Target, Ribonuclease Z: MSIELLNGNTLVFKVSENGEIGDLNVEGEVVNFVADMLDVNTEVIHLIKNNLIKFGESIYKRKGSFVIVSKISFDDSLNIVPTMQEAFDFIEMEEIERQLEL

Starting nanobody binder, numbered sequentially along its chain: EVQLVESGGGVVQPGGSLRLSCAASGFIFFLNDFYWYRQAAGIERELIASIDLFGDPFYVKSVKGRFTISRDNSENTMYLQMNSLRAEDTGLYYCAKSKQTLQFGNPPPSKDYLYWGQGTLVTVSS

Modelled complex:
């Protein structure tokens, strides 16, 4: 199981230990993204880090949130938290902040 | 269901221009890389251009400088602007996407791991 749609607007996807992600053929209004990277080691992180940063930038331009679940805090510009629960809490807080900054 | 629908093909004289479109549905468009392939008579499909999810293009040497790939994520459509067309550009043009997304567009996948459109015919004749 590598893809999950939560609350109708948040997509959770798993990054494999090789840095691969399954087909994301989910339709709908997805605005928030959580990358589960718990299985990804530092060597693979280095290979994909710049693309993760660029992806995050594109999501925030669309007024969404991007959070990475990893035990390794590998970049200060990315929102990296150690558990899935913290990722969901982070997204909830950002959605509240966006609603208040009309 | 993944769908890719090409349009914009036609007959044009050498030196002319055409703009191809690839309308997409059944997946989250902005998370995907896209590819244009062409197939001349008696030849296997060949990659000619790609565009990654960030909008960064790649072109093979034979089309670089003449063709421009682009994407409109709000319209779920990819485009190929073809200028300075030559007789050797004649063929069926296919848009494609990888069955595996968020590989960040590094190497193009094997043809067996692509979703394909139906093709649109481009004929360059004098």
């Amino acid at each position: 199981m590598s893809i999950e749609l939560l609350n109708g607007n948040t997509l959770v996807f798993k990054v494999s230990e090789n840095g691969e992600i399954g087909d994301l053929n989910v339709e709908g209004e997805v605005v928030n993204f959580v990358a589960d990277m718990l299985d990804v080691n530092t060597e693979v992180i280095h290979l994909i880090k710049n693309n993760l940063i660029k992806f995050g930038e594109s999501i925030y331009k669309r007024k969404g949130s991007f959070v990475i679940v990893s035990k390794i805090s590998f970049d200060d510009s990315l929102n990296i938290v150690p558990t899935m629960q913290e990722a969901f809490d982070f997204i909830e807080m950002e959605e509240i902040e966006r609603q208040l900054e009309l | 269901e993944v769908q890719l629908v090409e349009s914009g093909g036609g007959v044009v004289q050498p030196g002319g221009s055409l703009r191809l479109s690839c309308a997409a549905s059944g997946f989250i468009f902005f998370l995907n890389d896209f590819y244009w392939y062409r197939q001349a008579a008696g030849i296997e499909r060949e990659l000619i251009a790609s565009i990654d999810l960030f909008g960064d293009p790649f072109y093979v040497k034979s089309v670089k400088g003449r063709f421009t790939i682009s994407r409109d994520n709000s319209e779920n459509t990819m485009y190929l602007q073809m200028n300075s067309l030559r007789a050797e550009d004649t063929g069926l043009y296919y848009c494609a996407k990888s069955k595996q997304t968020l590989q960040f567009g590094n190497p193009p996948p094997s043809k067996d791991y692509l979703y394909w459109g139906q093709g649109t015919l481009v004929t360059v004749s004098s």

Every structure and binding effect described here is computed rather than measured.

## Mutant 1: F104L

Binder F104, in CDR3, rests against target helix residues I48 and N51. True or false: F104L boosts affinity.

Prediction: False; computed affinity goes down, and the starting design remains the incumbent, the best so far. The mutant has no reliable pose, but leucine may cover this surface less well than an aromatic ring.

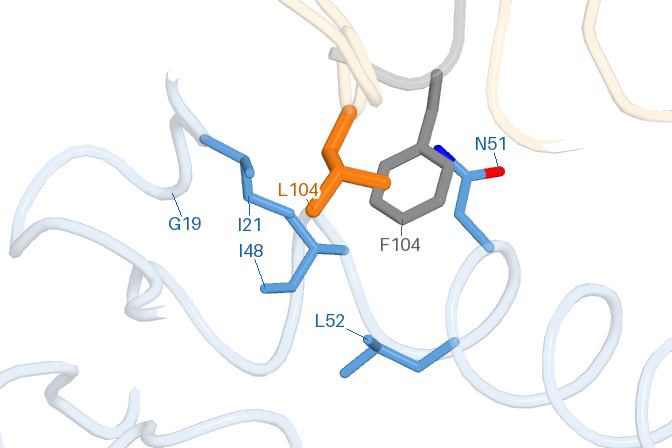
F104L near target I21, I48, N51 and L52, with the old side chain gray, the new one orange and target residues blue. The close-ups each come from a single predicted structure, whose polar contacts are dashed; a bond that most other predictions lack is treated as absent in the text.

## Mutant 2: F30S and Q100I

Binder F30 (CDR1) touches target F33, I59 and R62, while Q100 (CDR3) hydrogen-bonds to target E20. With F30S and Q100I, does the binder hold more tightly or more loosely?

Prediction: More loosely, with no dependable pose. Losing either the ring's packing or the hydrogen bond could be responsible.

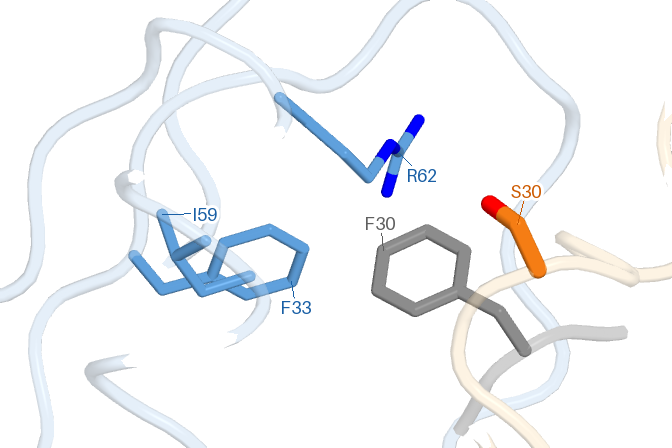
F30S beside target F33, I59 and R62.

## Mutant 3: G105L

Binder G105, in CDR3, makes no lasting target contact. Would G105L bind better or worse than the incumbent?

Prediction: Far better, and it becomes the incumbent. L105 meets target G19, L47 and I48; binder F104 also gains target F55, while binder F27 loses target N25. A nonpolar side chain probably fills unused space and may steady the loop.

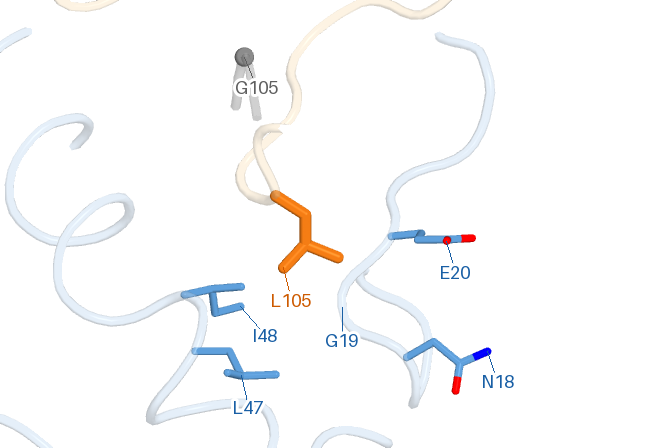
G105L near target G19, L47 and I48, with the old binder overlaid on the new pose.

## Mutant 4: F27W and F54V

Binder F27 (CDR1) grazes target V26 and E27, and F54 (CDR2) lies against target N51, K54 and F55. What are F27W and F54V together likely to do to binding?

Prediction: Likely diminish it. W27 finds no stable contact, and V54 keeps only target K54. Valine's shorter reach may be the cause, though the two replacements are not tested separately.

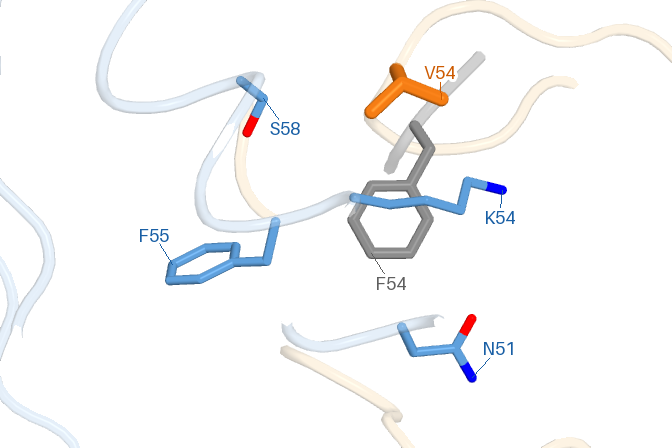
F54V beside target N51, K54 and F55.

## Mutant 5: F27Y

Binder F27 only brushes the target loop at V26 and E27. True or false: F27Y changes binding very little.

Prediction: False; modelled binding deteriorates. Y27 has no steady partner, but with so little to lose, the contacts do not explain the decline.

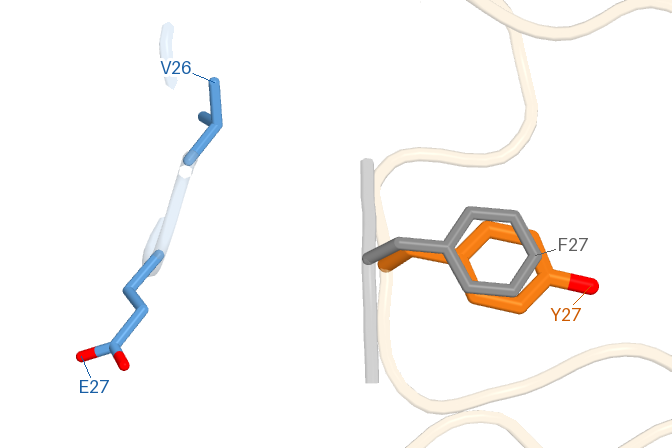
F27Y near target V26 and E27.

## Mutant 6: P107R

Binder P107, in CDR3, has no consistent contact with the target. How does P107R change affinity?

Prediction: It probably raises it, and this mutant becomes the incumbent. R107 forms a salt bridge with target E20. Binder T101 and Q103 gain hydrogen bonds to the target backbone at L24 and I21 respectively, and Q103 also leans on I21. Pairing opposite charges may anchor CDR3 along this loop.

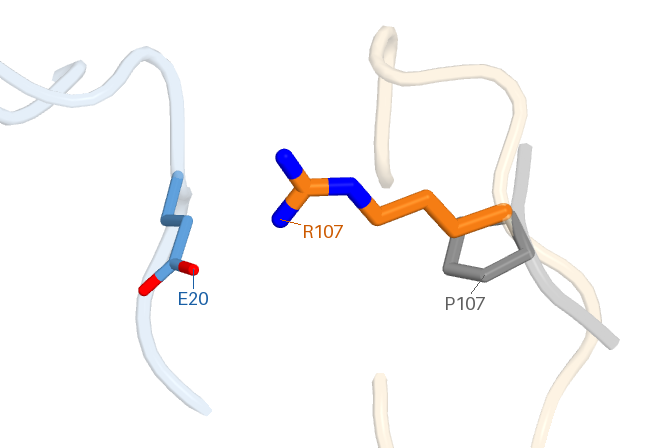
P107R beside target E20.

## Mutant 7: Y115S

In the incumbent, binder Y115 (CDR3) just skims target N25. True or false: Y115S boosts affinity.

Prediction: False; computed affinity stays about level, and Y115 is kept. S115 makes no lasting contact, and the ring apparently contributes little in this design.

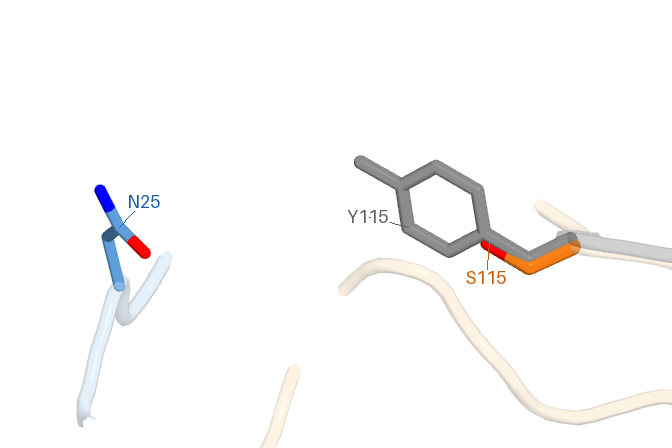
Y115S near target N25.

## Mutant 8: L105G

Binder L105 sits against target G19, L47 and I48. Does the L105G mutant bind more tightly or more loosely than the incumbent?

Prediction: Far more loosely, and it cannot be placed with confidence. Glycine presumably gives up the nonpolar packing and leaves CDR3 more flexible, mirroring mutant 3.

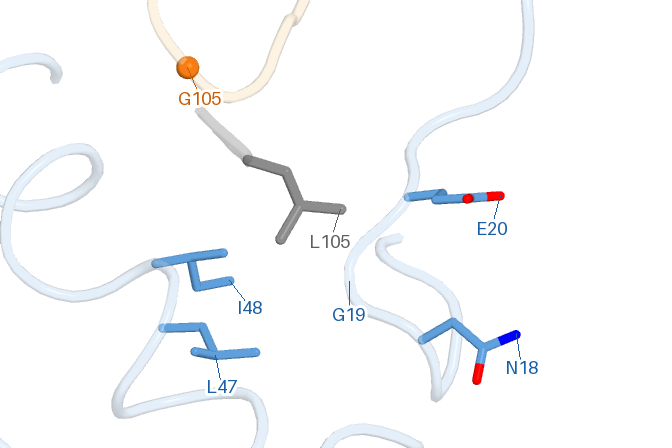
L105G overlaid on the incumbent's pose, near target G19, L47 and I48.

## Mutant 9: L105V

The same binder leucine, touching target G19, L47 and I48, now becomes the smaller valine. Would L105V bind better or worse?

Prediction: Neither; about the same, so L105 stays. V105 retains only target G19. This suggests that having a nonpolar side chain here, or restraining the backbone, matters more than reaching L47 and I48.

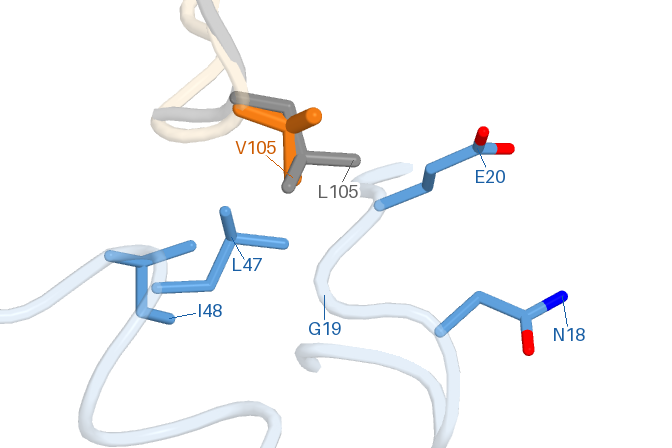
L105V near target G19, L47 and I48.

## Mutant 10: L31N and F104P

Binder L31 (CDR1) contacts target F33 and F55. Binder F104 now nestles among target F13, I21, I48, N51, L52 and F55, its backbone hydrogen-bonded to N51. What are L31N and F104P likely to do to binding?

Prediction: Likely diminish it greatly, and no trustworthy pose emerges. Asparagine is polar, while proline lacks both the aromatic ring and a backbone NH. Either could disrupt this hydrophobic patch.

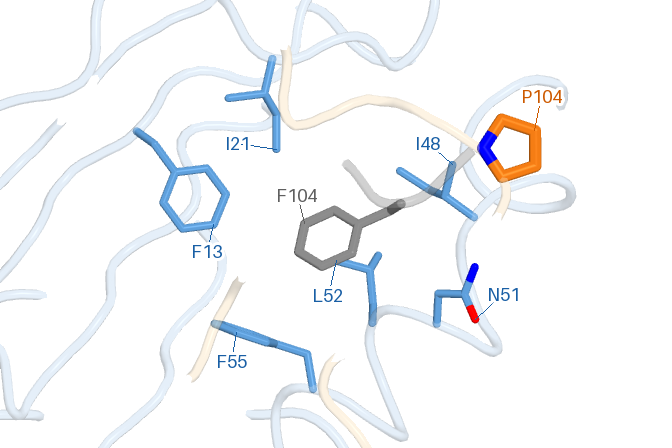
F104P overlaid on the incumbent's pose, among target F13, I21, I48, N51, L52 and F55.

## Mutant 11: I28L and F104I

Binder I28 (CDR1) touches target V26 and V30, and F104 occupies the pocket around target F13, I48 and F55. True or false: I28L with F104I changes binding very little.

Prediction: False; modelled binding deteriorates sharply, and the pose is uncertain. Both replacements remain hydrophobic, so shape probably matters, although neither can be singled out.

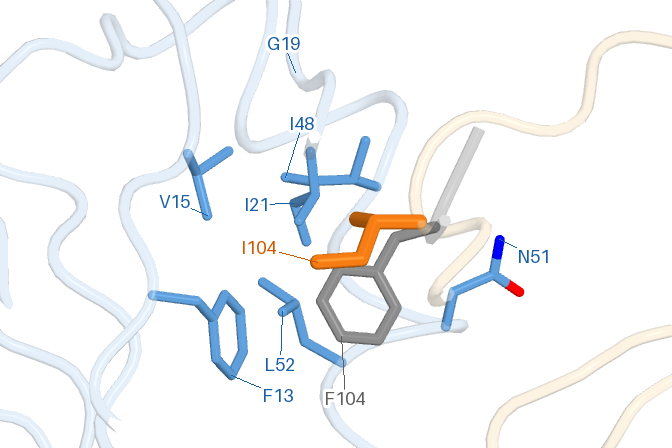
F104I among target F13, I21, I48, N51 and L52.

## Mutant 12: F104Y

Binder F104 has mostly nonpolar neighbours, including target F13, I21 and L52. How does F104Y, which adds a hydroxyl, change affinity?

Prediction: It probably lowers it greatly, leaving no reliable pose. The pocket may offer neither room nor a hydrogen-bond partner for the hydroxyl, which is costly to remove from water.

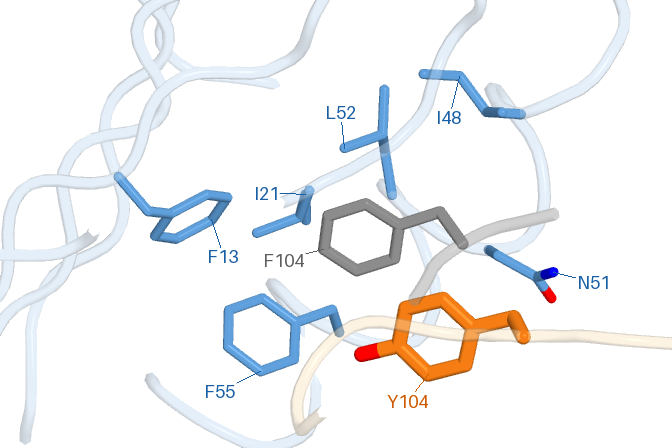
F104Y overlaid on the incumbent's pose, among target F13, I21, I48, N51, L52 and F55.

## Mutant 13: F30E and L31S

Binder F30 meets target F33, I59 and R62, and L31 meets target F33 and F55. True or false: F30E with L31S boosts affinity.

Prediction: False; computed affinity falls steeply, and the pose is unresolved. Glutamate could in principle pair with target R62, but making both positions polar probably sacrifices too much hydrophobic packing.

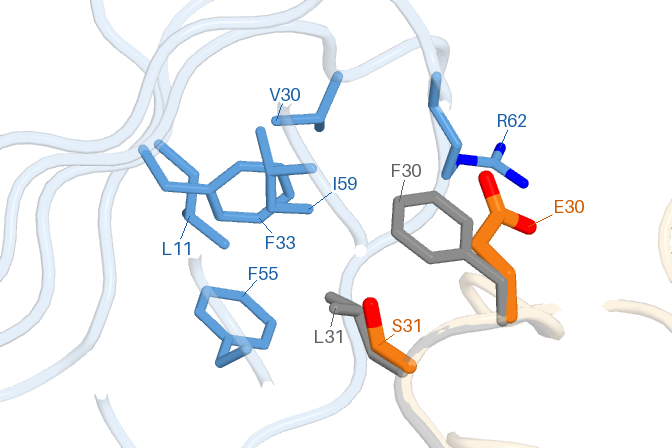
F30E and L31S overlaid on the incumbent's pose, near target F33, F55, I59 and R62.

## Mutant 14: F30L

The ring of binder F30 spans target strand residue F33 and helix residues I59 and R62. Does F30L make binding tighter or looser?

Prediction: Looser. L30 keeps target R62 but loses F33 and I59, suggesting that leucine lacks the breadth to bridge strand and helix.

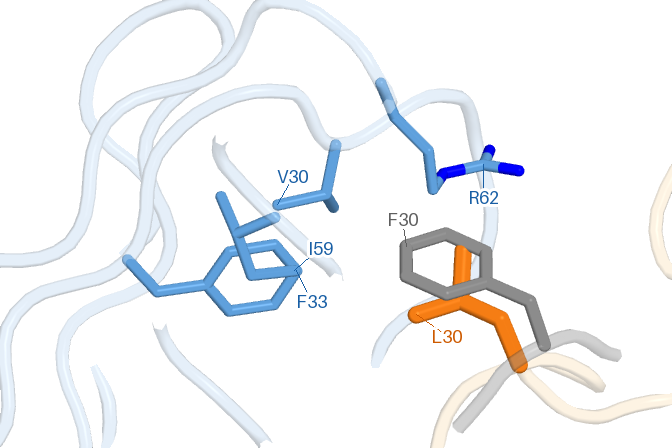
F30L beside target F33, I59 and R62.

## Mutant 15: F104G

Binder F104 contacts target F13, I21, I48, N51, L52 and F55. Would F104G bind better or worse than the incumbent?

Prediction: Far worse, with no credible pose. Removing the side chain presumably empties the pocket and loosens the loop.

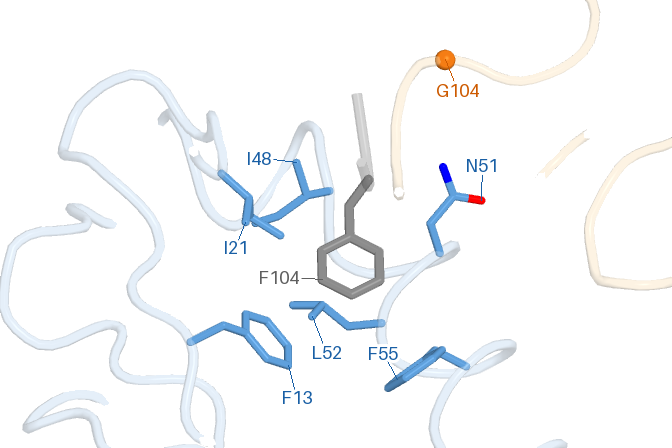
F104G overlaid on the incumbent's pose, among target F13, I21, I48, N51, L52 and F55.

## Mutant 16: Q103N and Y113D

In CDR3, binder Q103 touches target I21 and hydrogen-bonds to its backbone, while Y113 grazes target D23. What are Q103N and Y113D likely to do to binding?

Prediction: Likely enhance it greatly, and both enter the incumbent. N103 only brushes target N51 and D113 has no steady partner, so their own contacts do not explain the gain. Elsewhere, binder K99 gains a backbone-to-backbone hydrogen bond with target D23, and binder Y115 both rests on and hydrogen-bonds to D23. CDR3 may settle more favorably, through either replacement or both.

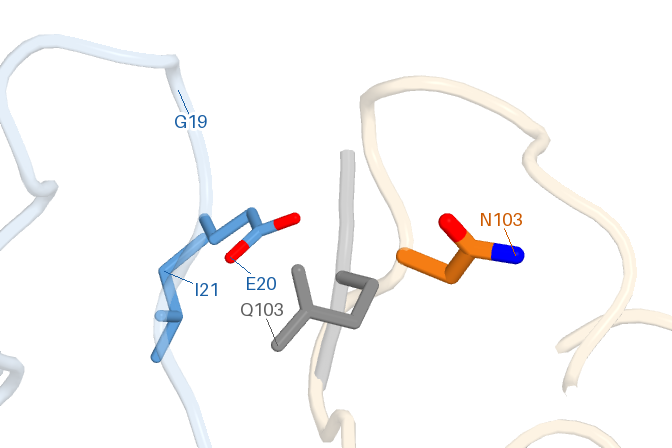
Q103N near target G19, E20 and I21.

## Mutant 17: L102G

Binder L102, in CDR3, presses against target F13, I21 and F55. True or false: L102G changes binding very little.

Prediction: False; modelled binding deteriorates severely, and no dependable pose remains. Leucine probably helps binder F104 cover these same hydrophobic residues, which glycine cannot do.

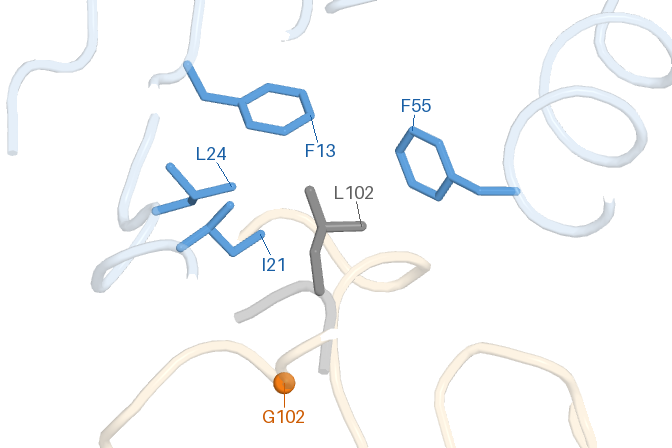
L102G near target F13, I21, L24 and F55.

## What the target wants

The best design is mutant 16, which carries Q103N, G105L, P107R and Y113D. It has a confidently modelled interface and is predicted to bind far better than the start.

Final binder: EVQLVESGGGVVQPGGSLRLSCAASGFIFFLNDFYWYRQAAGIERELIASIDLFGDPFYVKSVKGRFTISRDNSENTMYLQMNSLRAEDTGLYYCAKSKQTLNFLNRPPSKDDLYWGQGTLVTVSS

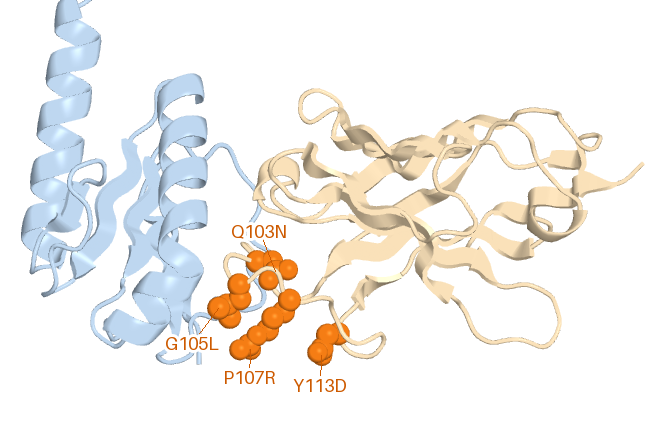
The whole final complex, with the target pale blue, the binder pale orange and side chains that differ from the start as orange spheres.

The predictions favor a closely fitted hydrophobic core, with binder L102 and F104 against target F13, I21 and F55, and the ring of binder F30 across target F33, I59 and R62. Binder position 105 does well with leucine or valine beside target G19. Binder I28, L31 and F54 extend the nonpolar surface, though they are tested only in paired replacements.

Around this core, the models favor a positive charge at binder 107 facing target E20. The best design also pairs binder D56 with target K54 and lays CDR3 hydrogen bonds along target G22 to L24.

The predictions disfavor glycine at binder 102 or 105, tyrosine at 27, a smaller side chain at 30, a polar pair at 30 and 31, and either shrinking F104 or adding a hydroxyl to it.